Fitting a nanobody to a magnesium chelatase-related protein

How does a binder grip a surface that water already suits well? This site, on a cyanobacterial Mg chelatase-related protein C-terminal domain-containing protein, spans helices and loops where glutamines, charged residues and backbone groups mingle with hydrophobic side chains. A binder must replace the hydrogen bonds to water that it displaces while also covering the nonpolar patches. All structures and binding effects here are computed and would need testing at the bench.

The target sequence is: MIEFPLPTAAARQTLWQQAIPADLNLDRQVRWARLAKLPLSGGEIMALAQTAIALAQQSDPPLLTLAHLKQSLALHQPGLAWPSQRKPPPHP

The starting nanobody is: QVQLQESGGGLVQAGDSLRLSCTTSGSISSFKVMGWFRQAPGEEREFGASIASTGRTNYADSVKGRFTISRDNAKNTVYLQMNSLKAEDTAVYYCAASKYYAGYWADDYDYWGQGTQVTVSS

The two are predicted to dock like this:
Amino acid sequence: MIEFPLPTAAARQTLWQQAIPADLNLDRQVRWARLAKLPLSGGEIMALAQTAIALAQQSDPPLLTLAHLKQSLALHQPGLAWPSQRKPPPHP
Amino acid sequence: QVQLQESGGGLVQAGDSLRLSCTTSGSISSFKVMGWFRQAPGEEREFGASIASTGRTNYADSVKGRFTISRDNAKNTVYLQMNSLKAEDTAVYYCAASKYYAGYWADDYDYWGQGTQVTVSS
Repeated sequence: MIEFPLPTAAARQTLWQQAIPADLNLDRQVRWARLAKLPLSGGEIMALAQTAIALAQQSDPPLLTLAHLKQSLALHQPGLAWPSQRKPPPHP
Repeated sequence: QVQLQESGGGLVQAGDSLRLSCTTSGSISSFKVMGWFRQAPGEEREFGASIASTGRTNYADSVKGRFTISRDNAKNTVYLQMNSLKAEDTAVYYCAASKYYAGYWADDYDYWGQGTQVTVSS
């Protein structure tokens, strides 16, 4: 049986950004590089993103917040801790 | 390889206006979001403004009401109109782009120009 490795952090960031509708407003605290640190498969990222988007769309106007993402993480991956705050950018 | 080229920087006095341009070497429609960041000496790159392919714009609080981002798809160019410039607006201004949804953080963006210097003297 061949195991499928997790996507790289760079690939995970792309998957998060691909999952978000272009017209959904984003809270300033959301940073895709931070979510990319979560060790998730592509399928897990898509599932978490879909739940977070659904939560965001219950607001008027819709707004995707860090709280929505944390809630989605708690529902889908209850043992996984939220990533530590703020890292330097990957480039100088 | 798509490249971003900024132009329009320079030395101006406080209260003046300046218009920055960012031209892409490929079709601008390949990018879902384009924007402007700025970096003062000794600081990290700071979000200034963004425009999505849908036309939706976002601004940092420090520039809202003074700066306007716009795009011209026919010219593959994004503009930053900067009015009522202040000394604290002095920075290198970078054009940035992403093929995917990008927000307020520099590491959301994969494509960058070389930067253009804006200096506002009081």

Residues are numbered sequentially along each chain, with no antibody scheme. The nanobody starts out using mainly CDR3: Tyr100, Tyr101, Tyr104, Trp105, Asp107 and Asp108 meet the target between its Gln13 and Ala33. CDR1, CDR2 and the framework add contacts. Each mutant is made from, and compared with, the best design so far.

1. How would you describe the impact of Tyr104Arg on binding? Strongly negative, the prediction says. The CDR3 tyrosine rests against target Asp27 and Arg28, whereas the arginine mutant cannot be placed reliably on the target. Arginine might seem a partner for that aspartate, but it removes an aromatic ring and brings positive charge near the target's arginine.

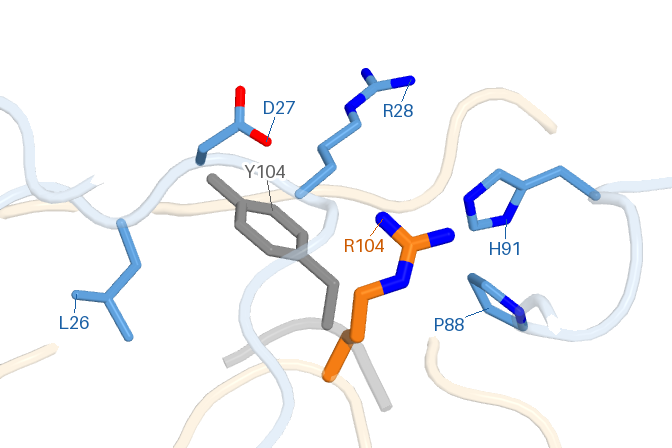
Tyr104Arg beside target Leu26, Asp27 and Arg28, with the old side chain gray, the new one orange and target residues blue. These views use one predicted model apiece and draw its polar contacts as dashes; some don't hold up in repeat predictions, and the text doesn't count them.

2. What is the binding outcome of Tyr104Gln? A large predicted reduction. Again no dependable complex emerges. Glutamine is neutral, so charge repulsion cannot explain both results. More likely, the broad ring that lies against target Asp27 and Arg28 is hard to replace.

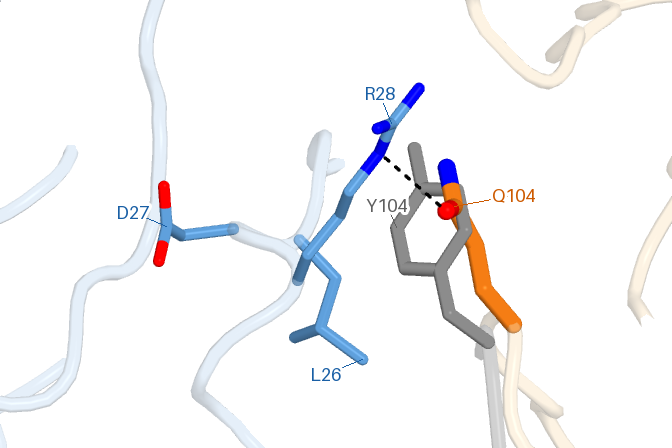
Tyr104Gln with target Leu26, Asp27 and Arg28.

3. Is it true that Asp107Glu/Asp108Leu would impair recognition of the target? True, and severely so in the model, which settles on no clear arrangement. In the starting CDR3, Asp107 forms a salt bridge with target Arg31 and a backbone hydrogen bond with Gln13, while Asp108 hydrogen-bonds with target Gln17 and the backbone of Trp32. Glutamate holds its charge farther out, and leucine has no polar side-chain atoms. Either could upset this network.

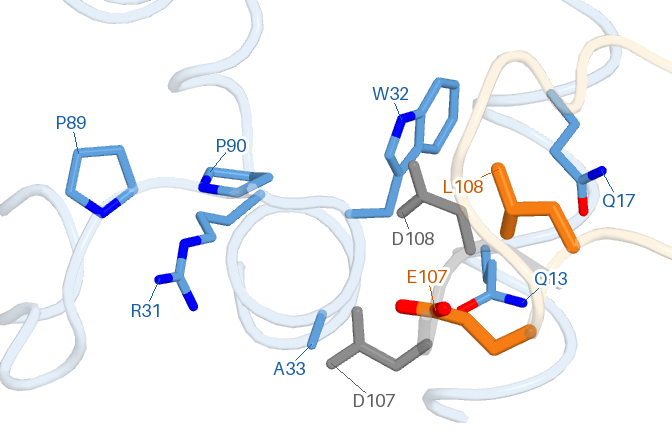
Asp107Glu/Asp108Leu near target Gln13, Gln17, Arg31 and Trp32.

4. If you tried Arg56Lys/Trp105Phe, what would you anticipate for binding? An improvement is predicted. In CDR2, Lys56 keeps the arginine's hydrogen bond to target Asn25 and adds contact with Asp23, a plausible neighbor for a positive side chain. In CDR3, Phe105 lies against target Val30 and Arg31 but lacks tryptophan's hydrogen bonds to the backbone of Arg28 and Val30. Binder Tyr104 trades target Asp27 for Leu26, and framework Asp61 loses its salt bridge to target Arg28. Neither mutation can be credited alone, and both are carried forward.

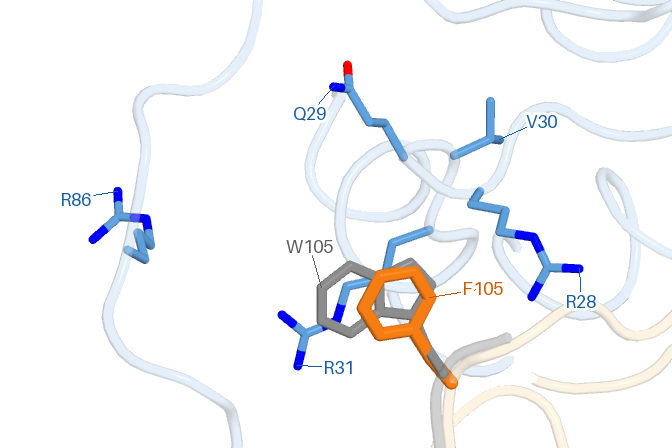
Trp105Phe beside target Arg28, Val30 and Arg31.

5. Is the Tyr101His mutant a poorer binder than the best design so far? No, it is predicted to be a better one. This CDR3 residue sits among target Gln17, Ile20, Ala22, Leu26 and Trp32. Histidine keeps those contacts and the hydrogen bond to the backbone of target Leu24, though it leaves Pro21. It adds a hydrogen bond to target Trp32 and a main-chain one with Gln17, suggesting that a smaller polar ring suits this partly hydrophobic pocket. Binder Ala52 also reaches target Ala22 and Asp23, and the salt bridge from binder Asp61 returns. His101 is kept.

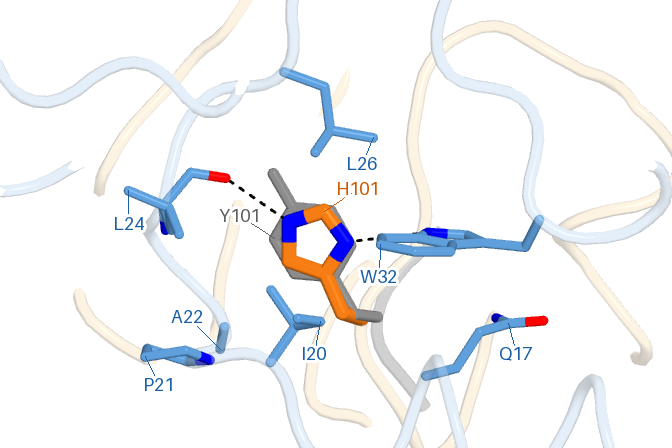
Tyr101His among target Gln17, Ile20, Leu24, Leu26 and Trp32.

6. Is the effect of Tyr100Arg on affinity positive, negative or null? Negative, as computed. Both side chains lie along Thr14, Gln17 and Gln18 on a target helix, but arginine lacks the hydrogen bond that tyrosine now makes to Gln18. Binder Ala52 loses target Ala22, while binder Asp107 gains target Ala33. A flat ring may cover this uncharged patch better than a flexible, charged chain.

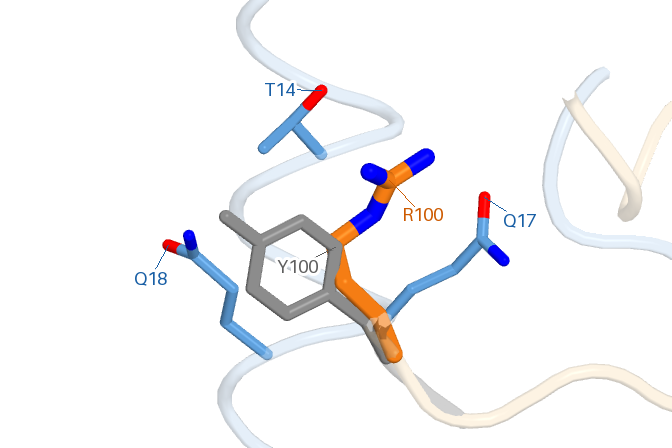
Tyr100Arg against target Thr14, Gln17 and Gln18.

7. How would you describe the impact of Tyr104Glu? Most likely very negative for binding, by the model's account. Glutamate forms a salt bridge with target Arg28 but gives up the tyrosine's contact with Leu26. Binder Ala52 also loses target Asp23, and binder Phe105 loses target Val30. Positive, neutral and negative replacements have now all fared badly, which points to the ring itself.

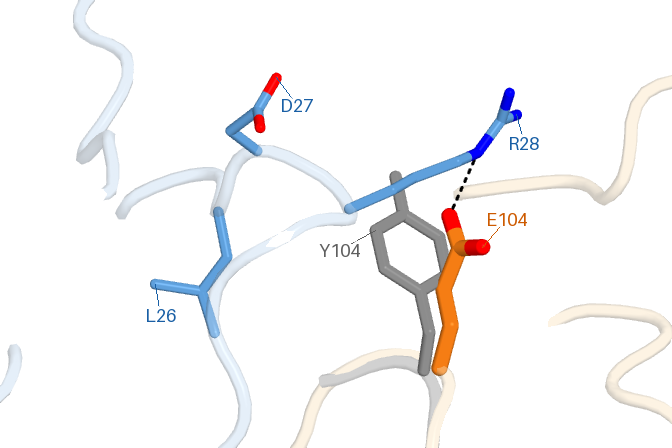
Tyr104Glu with target Leu26, Asp27 and Arg28.

8. What is the binding outcome of Phe105Tyr/Asp107Tyr? A steep reduction in the model. Tyr105 gains hydrogen bonds to target Arg31 and the backbone of Arg28 but leaves Val30. Tyr107 retains the backbone hydrogen bond with target Gln13, yet being neutral it cannot keep the salt bridge to Arg31. Binder Ala52 loses target Ala22 as well. The missing charge pair is a plausible cause, though the mutations are not separated.

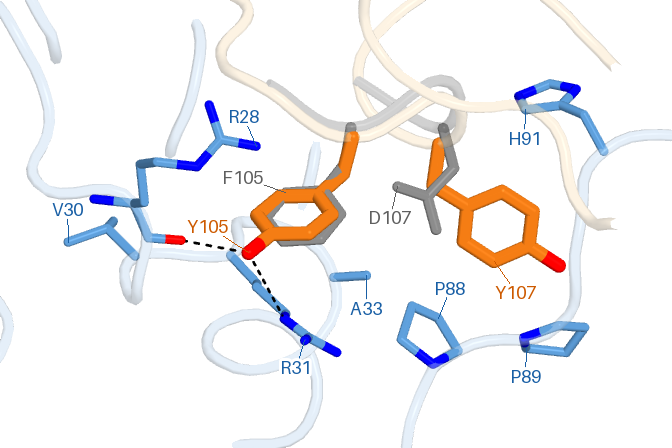
Phe105Tyr/Asp107Tyr near target Arg28, Val30, Arg31 and Ala33.

9. Is it true that Thr54Ser would impair recognition? Not true; predicted recognition stays about steady. This CDR2 threonine leans on target Asp23, and serine, a methyl group shorter, only grazes it. That contact seems to contribute little, and Thr54 stays.

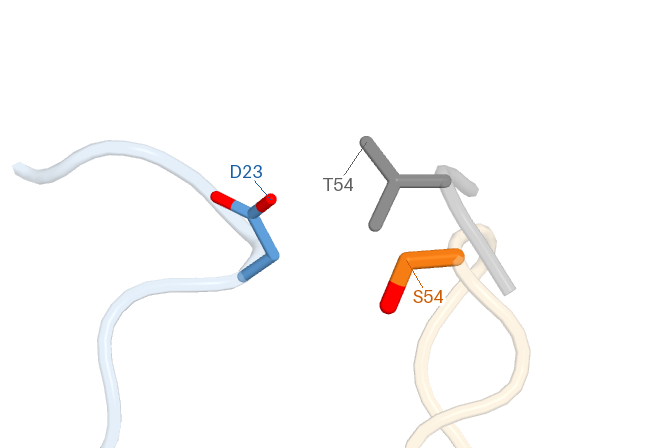
Thr54Ser next to target Asp23.

10. If you tried Ser53Thr/Tyr104Glu, what would you anticipate? A sharp decline in predicted binding. In CDR2, Ser53 only brushes target Ala22, and threonine makes no lasting contact. Glu104 again pairs with target Arg28 at the expense of the ring's packing, while binder Ala52 and Phe105 lose contacts. Tyr104Glu does comparable harm alone, so it probably accounts for the result.

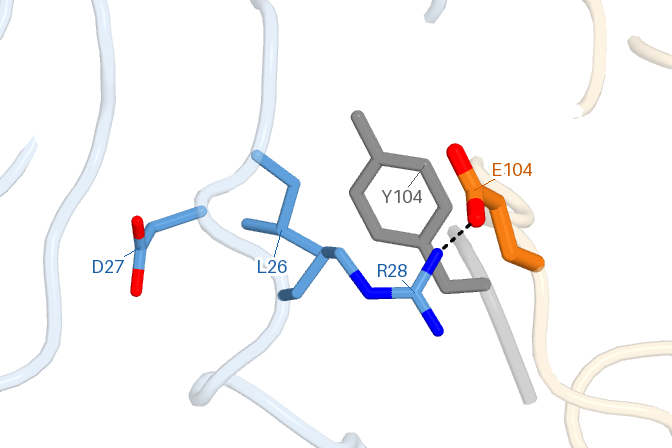
Tyr104Glu, from the double mutant, with target Leu26, Asp27 and Arg28.

11. Is the Ala52Ser mutant a poorer binder than the best design so far? No, it is modelled as roughly equivalent. The CDR2 alanine touches target Ala22 and Asp23. Serine instead hydrogen-bonds to that aspartate, as binder Thr54 now does too, while binder Asp61 loses its salt bridge to target Arg28. These changes may cancel, or the new bonds may merely replace bonds to water. Ala52 stays.

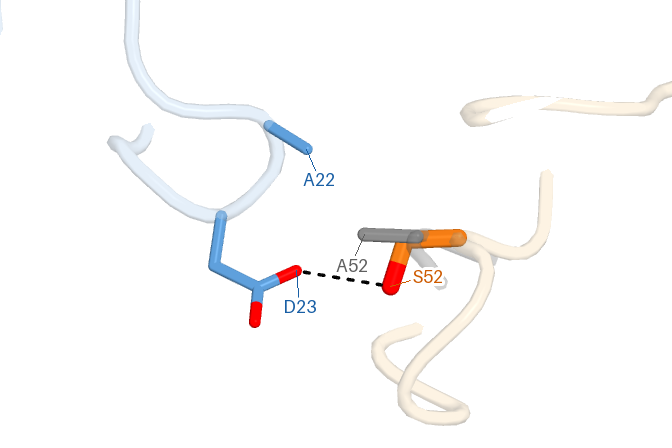
Ala52Ser beside target Ala22 and Asp23.

12. Is the effect of Thr54Glu/Phe105Leu on affinity positive, negative or null? Strongly negative in the prediction, with no trustworthy placement on the target. Glutamate would put negative charge beside target Asp23, and leucine would remove the flat ring lying against target Val30 and Arg31. Either could be responsible.

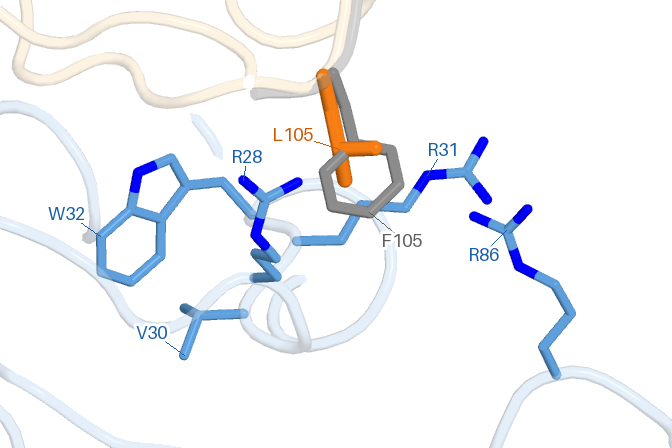
Phe105Leu near target Val30 and Arg31, with the mutant laid onto the earlier design's pose.

13. How would you describe the impact of Ser53Met/His101Gly on binding? Markedly negative, as modelled. Met53 finds no steady partner. Gly101 keeps the backbone hydrogen bonds with target Gln17 but vacates the pocket lined by Ile20, Leu26 and Trp32. The nanobody shifts, its Ala52 leaves the target, and its Tyr100 loses the hydrogen bond to target Gln18. The emptied pocket is the likelier cause, although methionine may contribute.

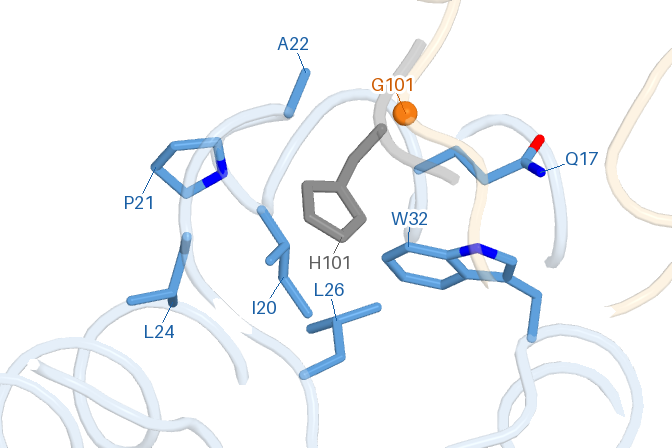
His101Gly among target Gln17, Ile20, Leu24, Leu26 and Trp32.

14. What is the binding outcome of Tyr59Trp/Tyr100Phe? No meaningful shift is predicted. In CDR2, Trp59 makes a backbone hydrogen bond with target Arg28, which the tyrosine now scarcely reaches. Phe100 still covers target Thr14, Gln17 and Gln18 but cannot hydrogen-bond to the last. Together with the arginine result, this suggests that the ring matters more than its hydroxyl, unless Trp59 masks a loss. Neither mutation is kept.

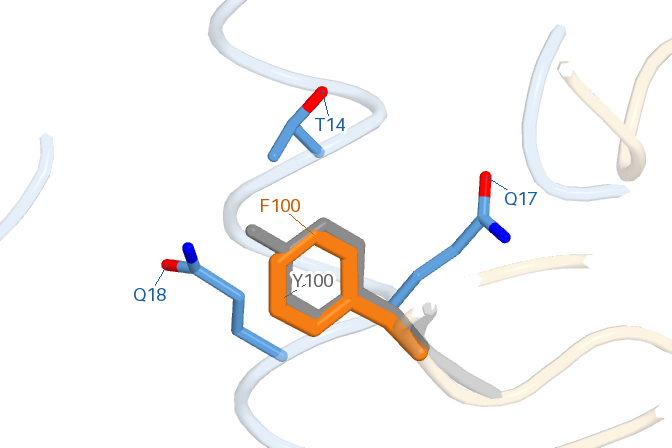
Tyr100Phe against target Thr14, Gln17 and Gln18.

15. Is it true that Ala102Asp/Asp107Trp would impair recognition? True; predicted recognition falls greatly, and the binding position becomes uncertain. Ala102 in CDR3 sits just within reach of target Gln17 and Trp32, where a charged group may be hard to accommodate. Trp107 replaces the acidic partner of target Arg31 with a bulky neutral ring. The two effects cannot be told apart.

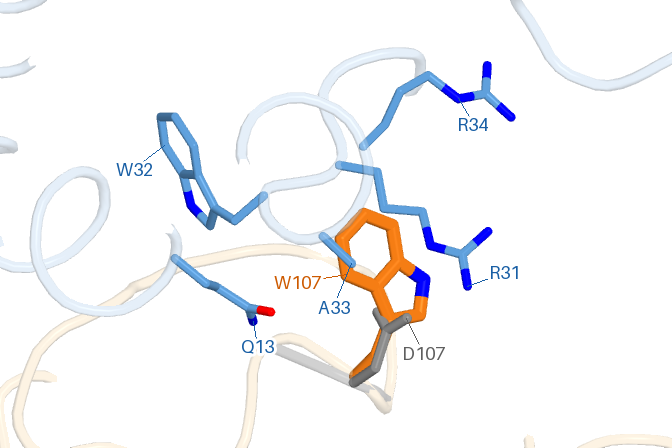
Asp107Trp near target Gln13, Arg31 and Ala33, with the mutant laid onto the earlier design's pose.

16. If you tried Phe105Leu/Asp107Leu, what would you anticipate? A large decline in computed binding, with no convincing complex. Target Arg31 normally has the binder's ring at 105 against it and the carboxylate at 107 paired with it. Two leucines offer neither, so extra aliphatic surface appears to be a poor substitute.

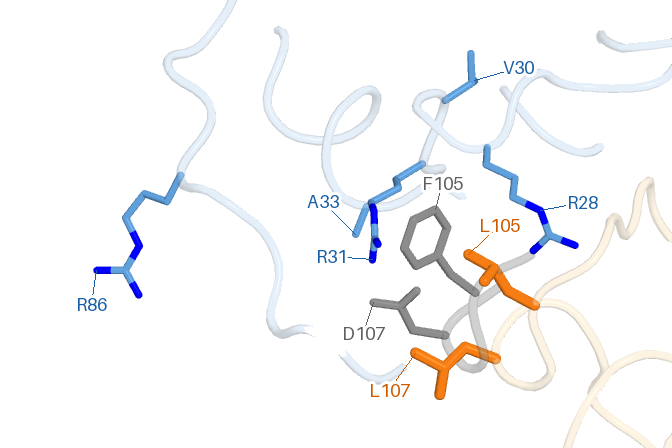
Phe105Leu/Asp107Leu near target Val30, Arg31 and Ala33.

17. Is the His101Gln/Phe105Trp mutant a poorer binder than the best design so far? No, the prediction makes it a better binder. Gln101 keeps the pocket contacts and the hydrogen bonds to target Gln17 and Leu24. It loses the bond to Trp32 but reaches Pro21 and bonds to its backbone, as suits a flexible amide. The restored Trp105 leaves target Val30, hydrogen-bonds to the backbone of Arg28, and lies against Arg31 and the tail residues Pro88, Pro89 and Pro90. Binder Ala52 loses its contacts. Either mutation may supply the gain, and both are carried forward.

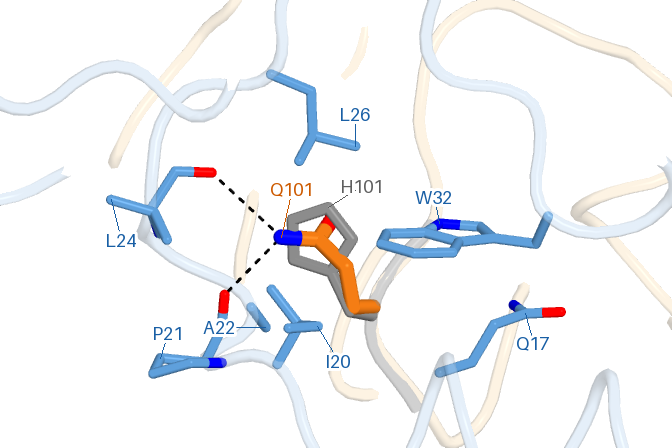
His101Gln among target Gln17, Pro21, Leu24, Leu26 and Trp32.

18. Is the effect of Trp105Phe/Asp108Ile on affinity positive, negative or null? Heavily negative in the model, which yields no reliable binding geometry. The mutations replace the tryptophan touching the target's prolines and the aspartate meeting target Gln17 and Trp32. Phe105 served in earlier leading designs, so suspicion falls on the branched, nonpolar isoleucine, though it is not tested alone.

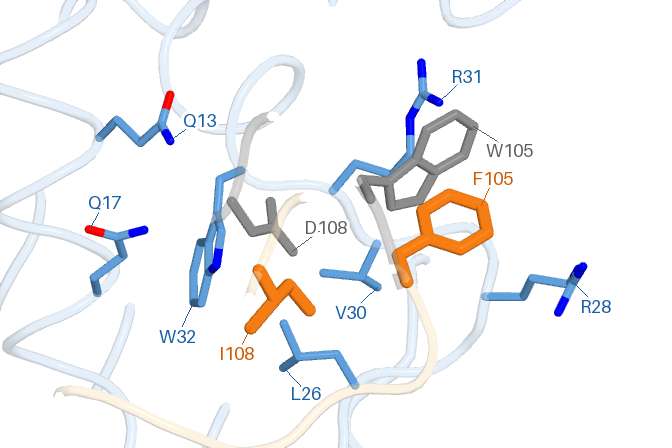
Trp105Phe/Asp108Ile near target Gln17, Arg28, Arg31 and Trp32.

19. How would you describe the impact of Gln101Gly/Trp105Tyr on binding? Very negative, by prediction. Gly101 retains only a backbone hydrogen bond with target Gln17. Tyr105 still meets target Arg28, Arg31 and Pro88 but misses Pro89 and Pro90. Binder Ala102 and Tyr104 gain backbone hydrogen bonds, while Thr54 loses target Asp23 and Tyr100 its bond to target Gln18. An empty pocket is again a likely cost, with the smaller ring possibly adding to it.

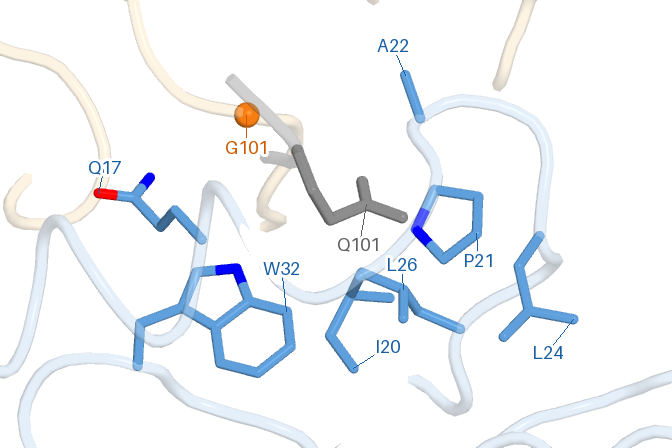
Gln101Gly among target Gln17, Pro21, Leu24, Leu26 and Trp32.

The best design overall is mutant 17, which has a confidently modelled interface and is predicted to bind far better than the start. Since Trp105 has returned, its net change is just Arg56Lys/Tyr101Gln.

Its sequence is: QVQLQESGGGLVQAGDSLRLSCTTSGSISSFKVMGWFRQAPGEEREFGASIASTGKTNYADSVKGRFTISRDNAKNTVYLQMNSLKAEDTAVYYCAASKYQAGYWADDYDYWGQGTQVTVSS

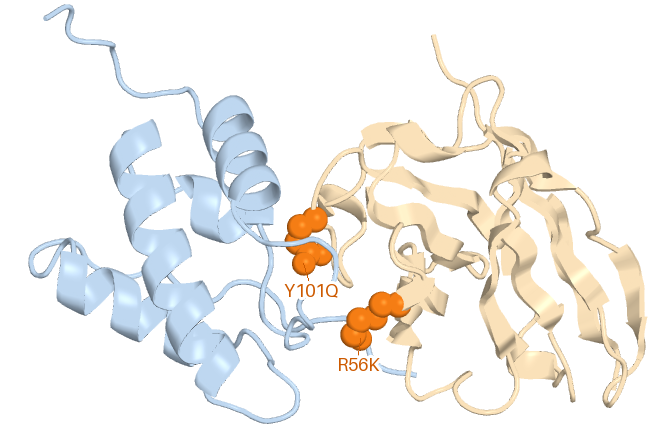
The final complex, with the target pale blue, the binder pale orange and the side chains that differ from the start as orange spheres.

What does this target want from a binder? The predictions favor an interface carried by CDR3. At binder position 101, they favor a medium-sized polar side chain, glutamine or histidine, that fills the pocket by target Ile20, Leu26 and Trp32 and hydrogen-bonds to the nearby backbone. They favor aromatic rings around it: tyrosine or perhaps phenylalanine at 100 on the target helix, tyrosine at 104 over target Leu26 to Arg28, and tryptophan or phenylalanine at 105 against target Arg31. Aspartates at 107 and 108 appear worth keeping for target Arg31, Gln17 and Trp32, although they were changed only in double mutants.

Outside CDR3, the favored design sets Lys56 by target Asp23 and Asn25, and its framework Glu44 and Asp61 pair with target Lys87 and Arg28. Serine is tolerated at binder positions 52 and 54 without predicted gain. The predictions argue against arginine at 100 and against trading the ring at 104 for a polar chain, even one that makes a salt bridge. Less directly, they disfavor glycine at 101, leucine at 105 and hydrophobic replacements for either CDR3 aspartate at 107 or 108.